# An antibody Fv against an antibiotic biosynthesis monooxygenase

The binder covered a largely helical surface on an antibiotic biosynthesis monooxygenase from Hyphomonadaceae. Acidic side chains were plentiful there, interspersed with arginines and bordered by a methionine and a proline-containing loop.

Target: MFTVIYRWKLKTGQEEAFRGRWAEATRMIRSRCGSYGSSLFYEADNIWCAIACWPSSEARDDCTREDPVPEKVWEKMRACVEERLPARELTLDTYLWSGEIRENPEASR

Starting Fv: VH: EVQLVESGGGLVQPGRSLKLSCLASGSSFSEYAMKWIRQAPGKGLEWVASIRASTGSTYYADTVKGRFTISRDNARNTLYLQMTSLRSEDTALYYCAASFADEDEEPKNFWGPGTVVTVSS VL: EIVLTQSPTTMAASPGEKVTLNCLASSSVDDVTWYQQKSGASPKLWIYGTSSLLSGVPNRFSGSGSGTSYSLAISSMEAEDVATYYCLHKQNPNNRTFGAGTKLELK

Here is the predicted structure of the unmutated complex.
Amino acid sequence: MFTVIYRWKLKTGQEEAFRGRWAEATRMIRSRCGSYGSSLFYEADNIWCAIACWPSSEARDDCTREDPVPEKVWEKMRACVEERLPARELTLDTYLWSGEIRENPEASR
Amino acid sequence: EVQLVESGGGLVQPGRSLKLSCLASGSSFSEYAMKWIRQAPGKGLEWVASIRASTGSTYYADTVKGRFTISRDNARNTLYLQMTSLRSEDTALYYCAASFADEDEEPKNFWGPGTVVTVSS
Amino acid sequence: EIVLTQSPTTMAASPGEKVTLNCLASSSVDDVTWYQQKSGASPKLWIYGTSSLLSGVPNRFSGSGSGTSYSLAISSMEAEDVATYYCLHKQNPNNRTFGAGTKLELK
Repeated sequence: MFTVIYRWKLKTGQEEAFRGRWAEATRMIRSRCGSYGSSLFYEADNIWCAIACWPSSEARDDCTREDPVPEKVWEKMRACVEERLPARELTLDTYLWSGEIRENPEASR
Repeated sequence: EVQLVESGGGLVQPGRSLKLSCLASGSSFSEYAMKWIRQAPGKGLEWVASIRASTGSTYYADTVKGRFTISRDNARNTLYLQMTSLRSEDTALYYCAASFADEDEEPKNFWGPGTVVTVSS
Repeated sequence: EIVLTQSPTTMAASPGEKVTLNCLASSSVDDVTWYQQKSGASPKLWIYGTSSLLSGVPNRFSGSGSGTSYSLAISSMEAEDVATYYCLHKQNPNNRTFGAGTKLELK
């Protein structure tokens, strides 16, 4: 499993728009490329973090090369961002999650 | 930039098999997603099959699934389409196509001139 | 799965006329790609991401649309624009569908 952690500082007042554009891009990637998906988190000081999971780095690269998200979707997302912070690329070493984490824990709300 | 040349087309009887090849010249064949697209005489374009560059995952149109197999040999810069159980509706000009999108650049898309497959008794 | 219906099937236009080619999807898609094919030639990628022109495509071409309705427009028809135009969607890896094409003719 290949994981990327993204972080952005958002422009004040752009949080709802960013959430919508991020979700749009994430759904396209999941449907077009077979990613495992992503979750969006609030960190602090209007810094937002996404954790995206892929079967492999090769699967992510194939998506970019063949079925990229349209640039205008990325442009709309970037318009909400004050500063993009460095991403982290991670390879799974040890997996000790409970079975419940595989389902959205907020889905019954 | 890549140049693509298809070969292996011809006249075959229904129910027979045929293997198409697509030779790529130029650089970086292994980085391209590869496809077969066909065009029946006087008709439109039909996607047939695709193969991913890195994973090697393969995808097929419903009309050919179970009968056609796409494969690639990166060492020989060659894409293949193995066709079995051929039907008259498989008669078409078969194009090989390559695609690549680099970061911050427009997508690259290359097509060969095609090879003709005729399925007739 | 998702069918693209292109209209009209054939269109003729005089030099200088505005041309609009339509591509209707049977259900919502995220974007469409347009290809140009001249008689006797292989197709060329023309417009990607609905509205982005490839280098070398004249600025008289434009693409637009969202959801189920997409179009390719030529602001002023020229003789070199005579071709068949295909729209394509890539909504998922197993569902890549071309429209049937619109043949654009001069006059």

All structures and outcomes here were predicted computationally, and none was tested by experiment. H: and L: mark the binder's heavy and light chains, target residues have no prefix, and numbering is sequential along each chain.

At the start, CDR-H2 lay against E58, A59 and D62, CDR-H3 against R65, and CDR-L1 against M28, R32 and P70. H:R52 and L:R96 both reached E66 and D67. Each candidate was compared with its parent, the best design so far.

## The heavy-chain loops along E58 to E66

On this prediction, H:T55→M with H:F100→Y would make binding much weaker. The threonine had hydrogen-bonded to D62 and rested against E58 and A59, while the phenylalanine had covered R65. The candidate could not be placed reliably, and neither mutation could be blamed alone.

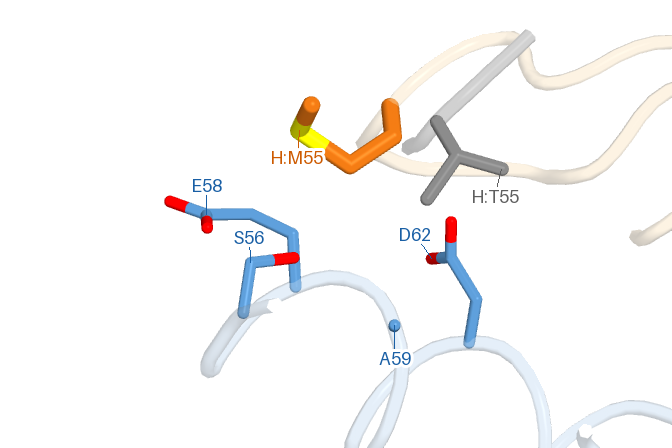
H:T55→M near E58, A59 and D62, with the old side chain gray, the new one orange and target residues blue. Each close-up shows one of several predicted models, with close polar atoms joined by dashes; a bond that most other predictions lack is treated as absent in the text.

Predicted binding after H:S54→Q and L:D31→E was weaker. The serine had hydrogen-bonded to D62 and R65, and the aspartate had formed a salt bridge with R32. Longer side chains may have misplaced these polar groups, though no dependable pose confirmed it.

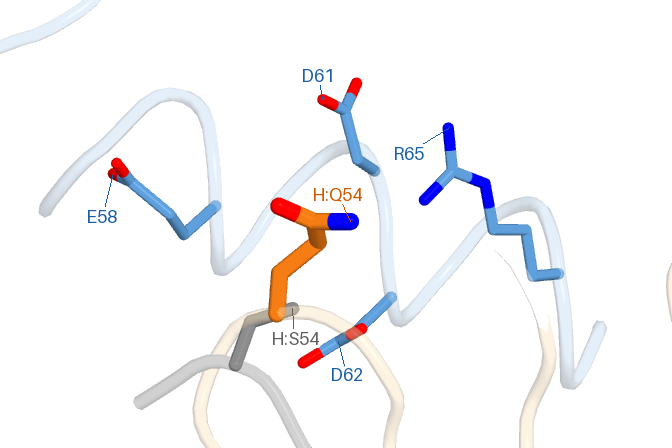
H:S54→Q beside E58, D61, D62 and R65.

The candidate with H:S99→W was predicted to bind about as strongly as the parent. Serine had only grazed E66, whereas tryptophan lay against it and hydrogen-bonded to its backbone. H:A101 also gained contact with D67, but H:R52 and L:R96 lost their salt bridges to that residue, perhaps cancelling the gains. The mutation was not kept.

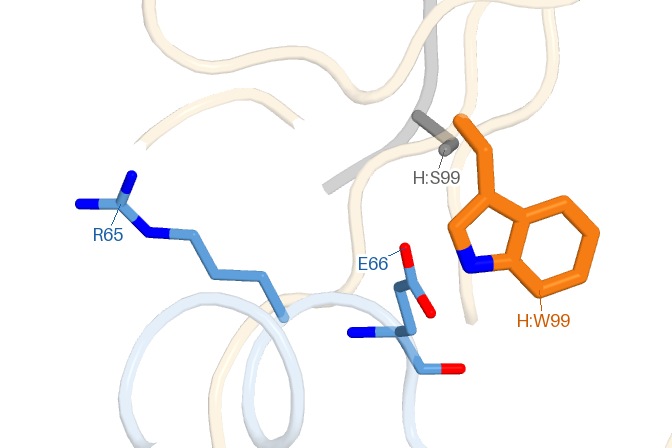
H:S99→W beside R65 and E66.

Applied to the parent, H:S54→H, H:F100→Y, L:D31→Q and L:K90→Y strongly disfavored modelled binding. L:K90 had made little contact, but the other positions had engaged D62, R65 and R32. Losing the charge opposite R32 was one plausible cost, although the new contacts remained uncertain.

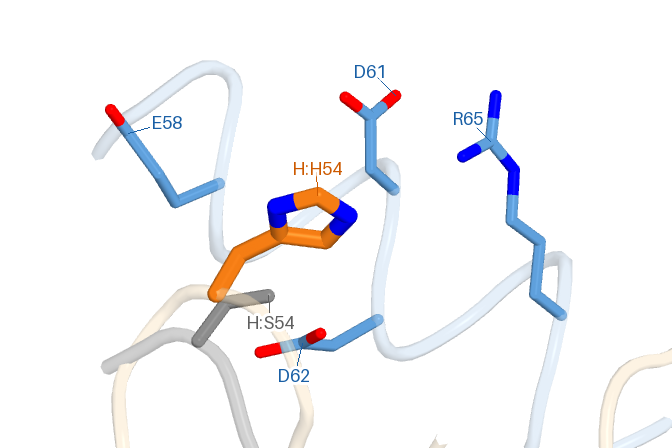
H:S54→H with E58, D61, D62 and R65.

## The acidic patch and its neighbors

For this binder, L:R96→E greatly hindered predicted binding. Arginine had formed salt bridges with E66 and D67. No convincing complex emerged with glutamate, most likely because attraction to the acidic pair had become repulsion.

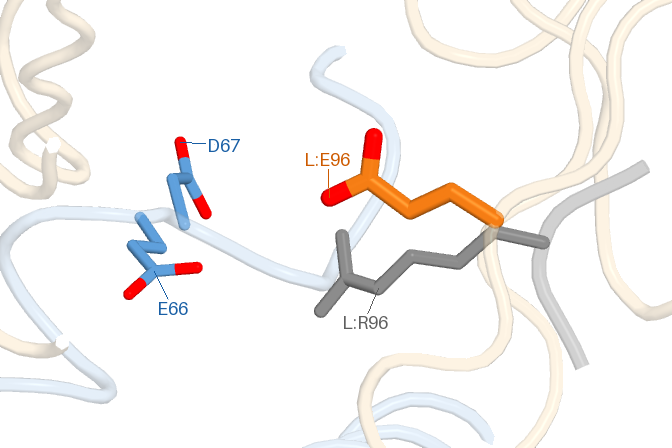
L:R96→E opposite E66 and D67.

On this prediction, H:T55→I alone would make binding weaker. Isoleucine kept threonine's branched shape but lacked a hydroxyl to offer D62. Although the pose was uncertain, the result suggested that this site needed a small hydrogen-bonding side chain.

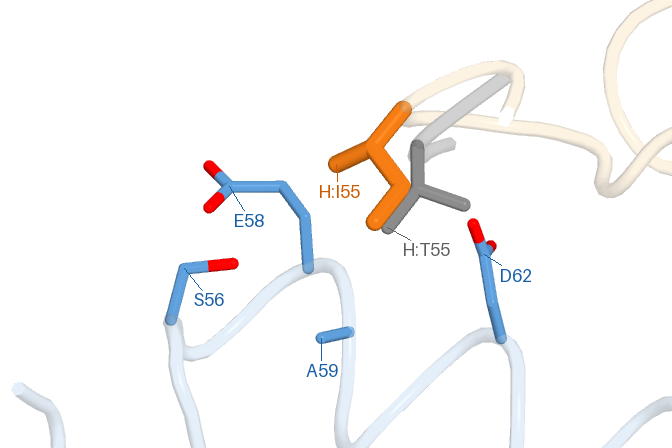
H:T55→I among S56, E58, A59 and D62.

Computed binding after H:A33→I, L:D30→E, L:D31→Q and L:N92→F was much weaker. In the parent, H:A33 had touched E66, L:D30 had touched M28, L:D31 had paired with R32, and L:N92 had brushed S31. Crowding at E66 or loss of the salt bridge could have contributed, but there was no reliable structure to check.

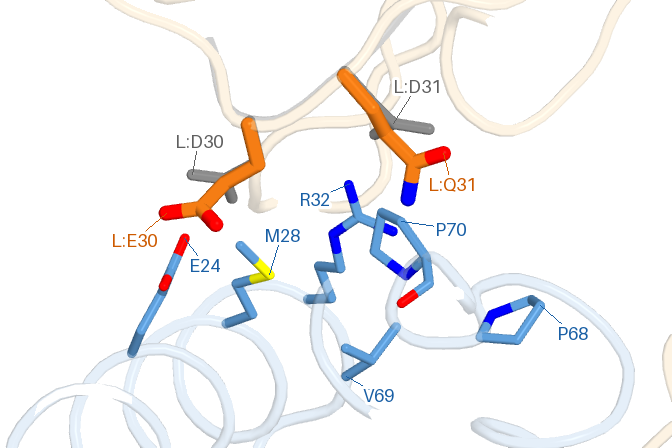
L:D30→E and L:D31→Q, overlaid on the parent's pose near M28, R32 and P70.

The candidate with H:S54→R and H:A101→Y was predicted to bind more strongly and became the parent. Arginine gave up serine's side-chain hydrogen bonds but kept the backbone bond to D62, lay along E58 and D62, and formed a salt bridge with D61, despite the nearby positive charge of R65. Tyrosine preserved the backbone-to-backbone bond with R65 and extended the packing to P68, a natural partner for an aromatic ring. The L:Q91 backbone also gained a hydrogen bond to S31. The two mutations' contributions could not be separated.

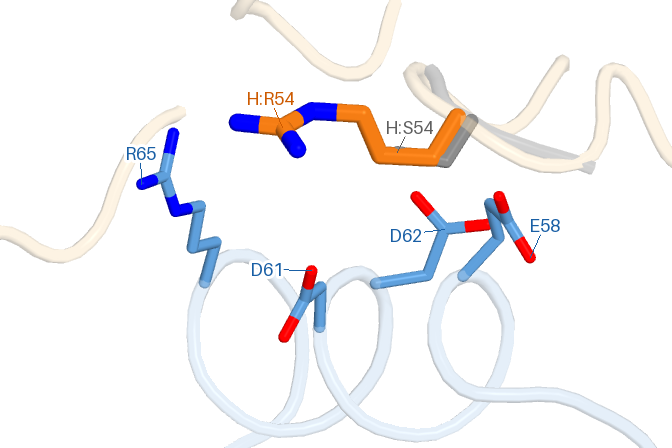
H:S54→R alongside E58, D61, D62 and R65.

Applied to this new parent, H:T55→K, L:D30→Q, L:N92→H and L:R96→N strongly disfavored predicted binding. They removed the hydroxyl facing D62 and the charge paired with D67, and altered the edge near M28 and S31. No trustworthy pose resulted, but the earlier single mutations made the first two losses likely culprits.

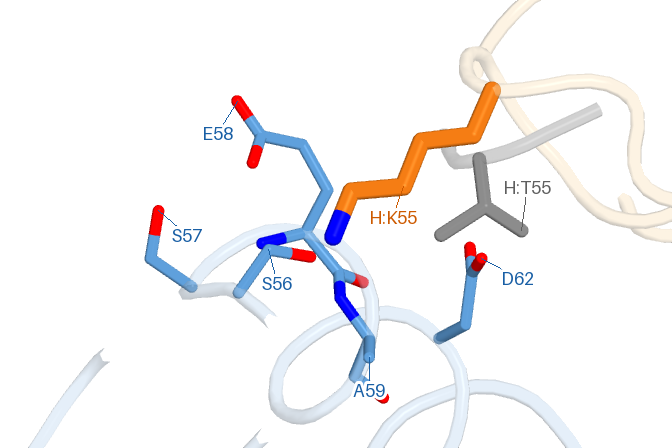
H:T55→K, overlaid on the parent's pose near E58, A59 and D62.

## CDR-H3 at R65 and CDR-L1 at M28

For this binder, H:T55→A, H:F100→L, H:Y101→A and L:N92→Y greatly hindered modelled binding. The set removed the threonine hydroxyl and both rings against R65, while adding bulk where asparagine had skimmed S31 and R32. Lost hydrogen bonding and packing offered an explanation, though the candidate's placement was unresolved.

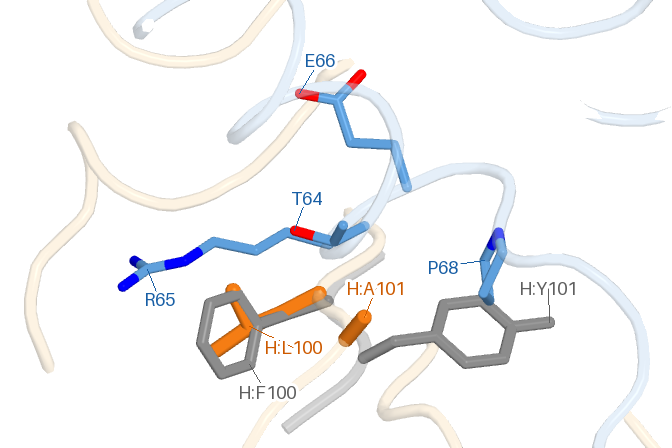
H:Y101→A and H:F100→L, overlaid on the parent's pose near R65, E66 and P68.

On this prediction, H:T55→M, H:F100→I, H:Y101→I and L:D30→R would make binding far weaker. Again the hydroxyl at D62 and the rings at R65 were gone, and the residue against M28 now brought a positive charge near R32. Without a credible pose, these possible costs could not be told apart.

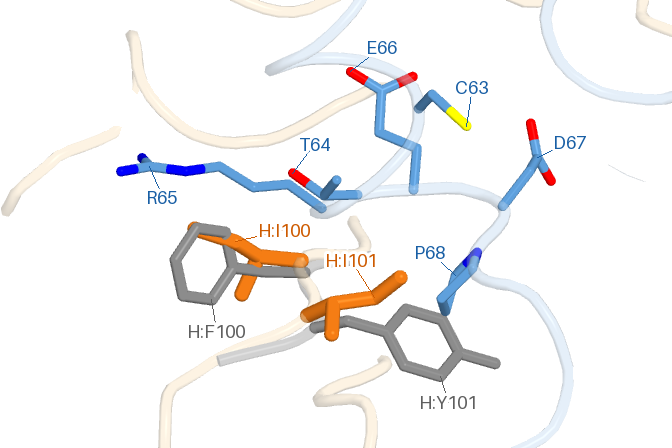
H:Y101→I and H:F100→I, overlaid on the parent's pose near R65, D67 and P68.

Predicted binding after H:S99→W, now tried on the newer parent, was about the same. Serine had made no consistent contact, and tryptophan again met E66 and bonded to its backbone. This time a salt bridge between L:K90 and D67 disappeared, suggesting another even trade. The parent stayed.

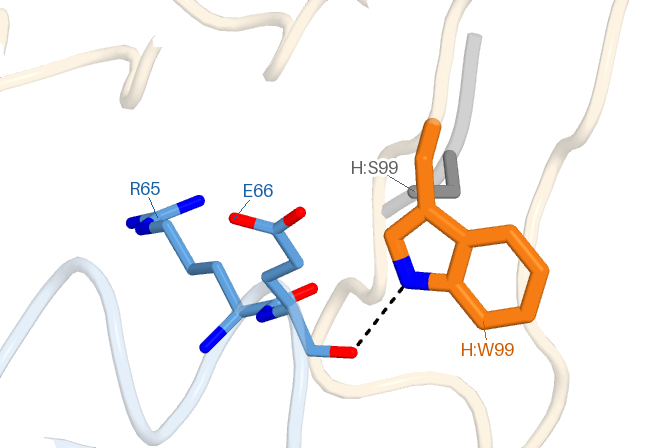
H:S99→W next to R65 and E66.

The candidate combining H:S99→W, H:F100→M, L:D30→Y and L:L54→A was predicted to bind more strongly, and all four mutations were carried forward. Tryptophan engaged E66 as before, methionine made less contact with R65 than phenylalanine had, and tyrosine took over the contact with M28. Light-chain position 54 had no steady target contact before or after. Elsewhere, L:R96 regained its salt bridge with E66, H:A53 lost a backbone hydrogen bond to E66, and H:E105 approached the like-charged E71. An aromatic ring may have suited M28 better than a carboxylate, but the contacts did not clearly explain the gain.

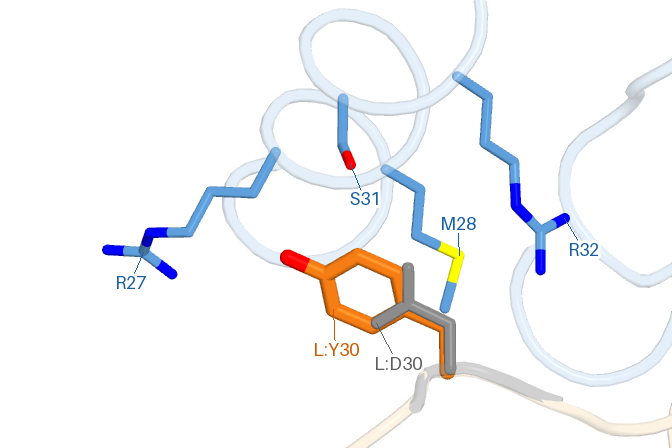
L:D30→Y beside R27, M28, S31 and R32.

## Between R32 and the E66 to P68 stretch

Applied to that parent, H:Y101→I, L:D31→A, L:K90→D and L:N92→V strongly disfavored computed binding. They removed the ring spanning R65, E66 and P68, along with the salt bridge to R32. L:K90 and L:N92 had made only glancing contacts, but an aspartate near E66 and D67 may have added repulsion. The new arrangement could not be established.

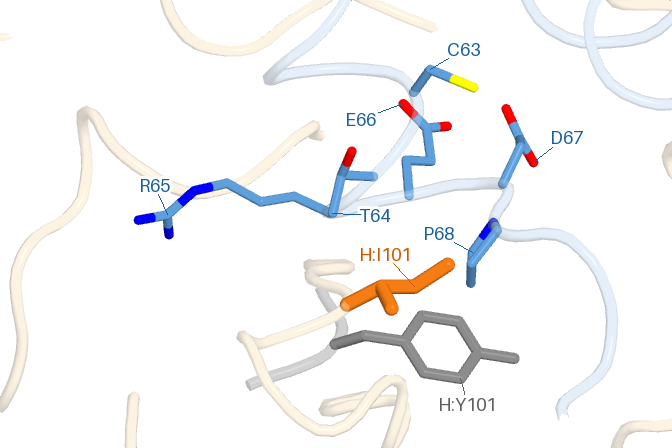
H:Y101→I, overlaid on the parent's pose near R65, E66 and P68.

For this binder, H:R52→Y with H:T55→M greatly hindered predicted binding. The arginine had paired with E66 and D67, leaned on D62 and hydrogen-bonded to the R32 backbone. Tyrosine could not supply that charge, nor methionine the hydroxyl for D62. Either loss might have explained why no well-defined complex appeared.

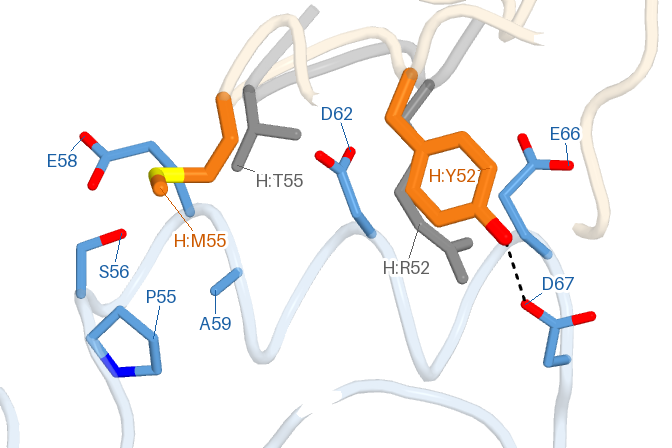
H:R52→Y and H:T55→M near E58, D62, E66 and D67.

On this prediction, L:K90→W would make binding stronger, and it was kept. Lysine had scarcely reached R32, E66 and D67. Tryptophan settled against R32 and P68, with its backbone hydrogen-bonded to R32, so the broad ring probably filled underused space. In the heavy chain, H:R54 gained packing and a renewed salt bridge with D61, and H:Y101 exchanged contact with E66 for D67. H:R52 lost its bridge to D67, and H:W99 its bond to the E66 backbone.

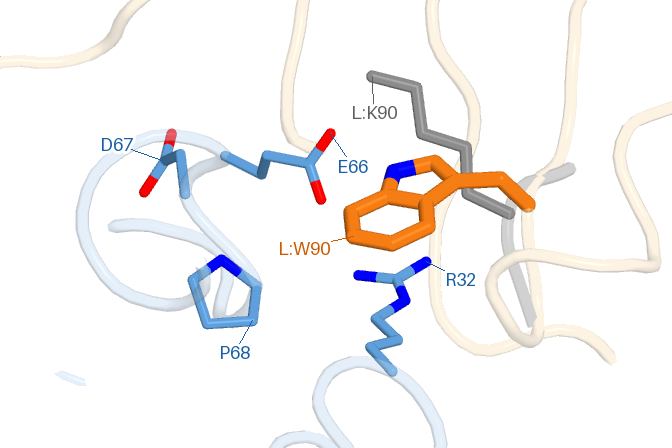
L:K90→W among R32, E66, D67 and P68.

Modelled binding after H:A33→G was about the same, so alanine stayed. Removing the methyl group left only a faint contact with E66, suggesting that this packing had contributed little.

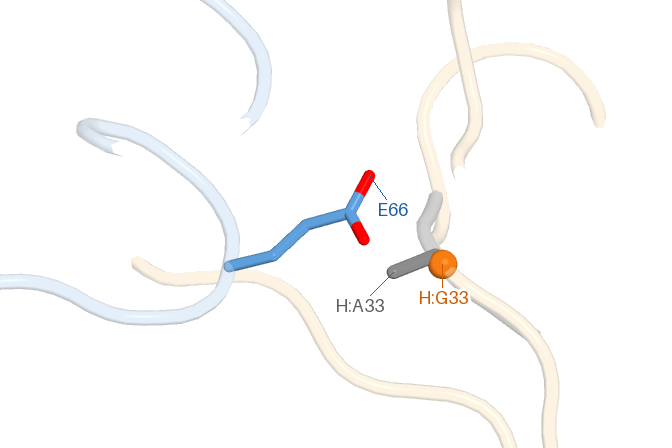
H:A33→G beside E66.

## The whole interface

The best design was the candidate that introduced L:K90→W, which also carried H:S54→R, H:S99→W, H:F100→M, H:A101→Y, L:D30→Y and L:L54→A. Its predicted binding was far stronger than that of the starting Fv, although confidence in its interface was only moderate.

Final Fv: VH: EVQLVESGGGLVQPGRSLKLSCLASGSSFSEYAMKWIRQAPGKGLEWVASIRARTGSTYYADTVKGRFTISRDNARNTLYLQMTSLRSEDTALYYCAAWMYDEDEEPKNFWGPGTVVTVSS VL: EIVLTQSPTTMAASPGEKVTLNCLASSSVYDVTWYQQKSGASPKLWIYGTSSLASGVPNRFSGSGSGTSYSLAISSMEAEDVATYYCLHWQNPNNRTFGAGTKLELK

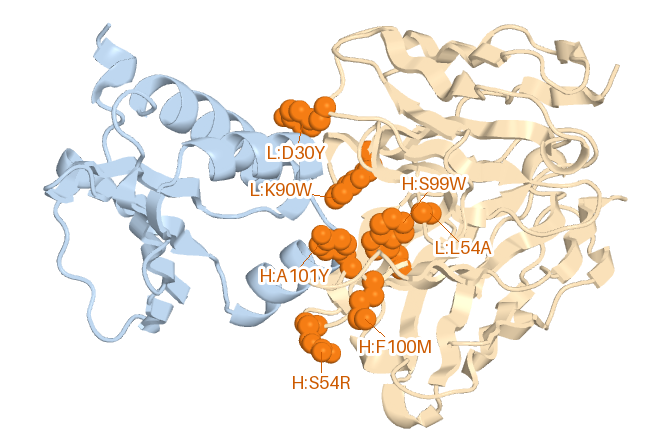
The final complex, with the target pale blue, the binder pale orange and side chains that differ from the start as orange spheres.

The predictions favored positive charge facing the acidic patch, with L:R96 and H:R52 at E66 and H:R54 at D61, plus the small hydroxyl-bearing H:T55 at D62. Opposite R32, they favored keeping the acidic L:D31. Single mutations supported L:R96 and H:T55, while the other preferences rested on combinations.

Around these polar contacts, the predictions favored aromatic packing, most clearly L:W90 against R32 and P68. H:Y101, whose backbone bonded to R65, and L:Y30 against M28 each arrived within a successful set. Tryptophan at heavy position 99 and glycine at heavy position 33 made little difference alone. The changes to avoid were an acid in place of L:R96, a hydrophobic replacement for H:T55 and, less certainly, the loss of H:R52, H:Y101 or L:D31.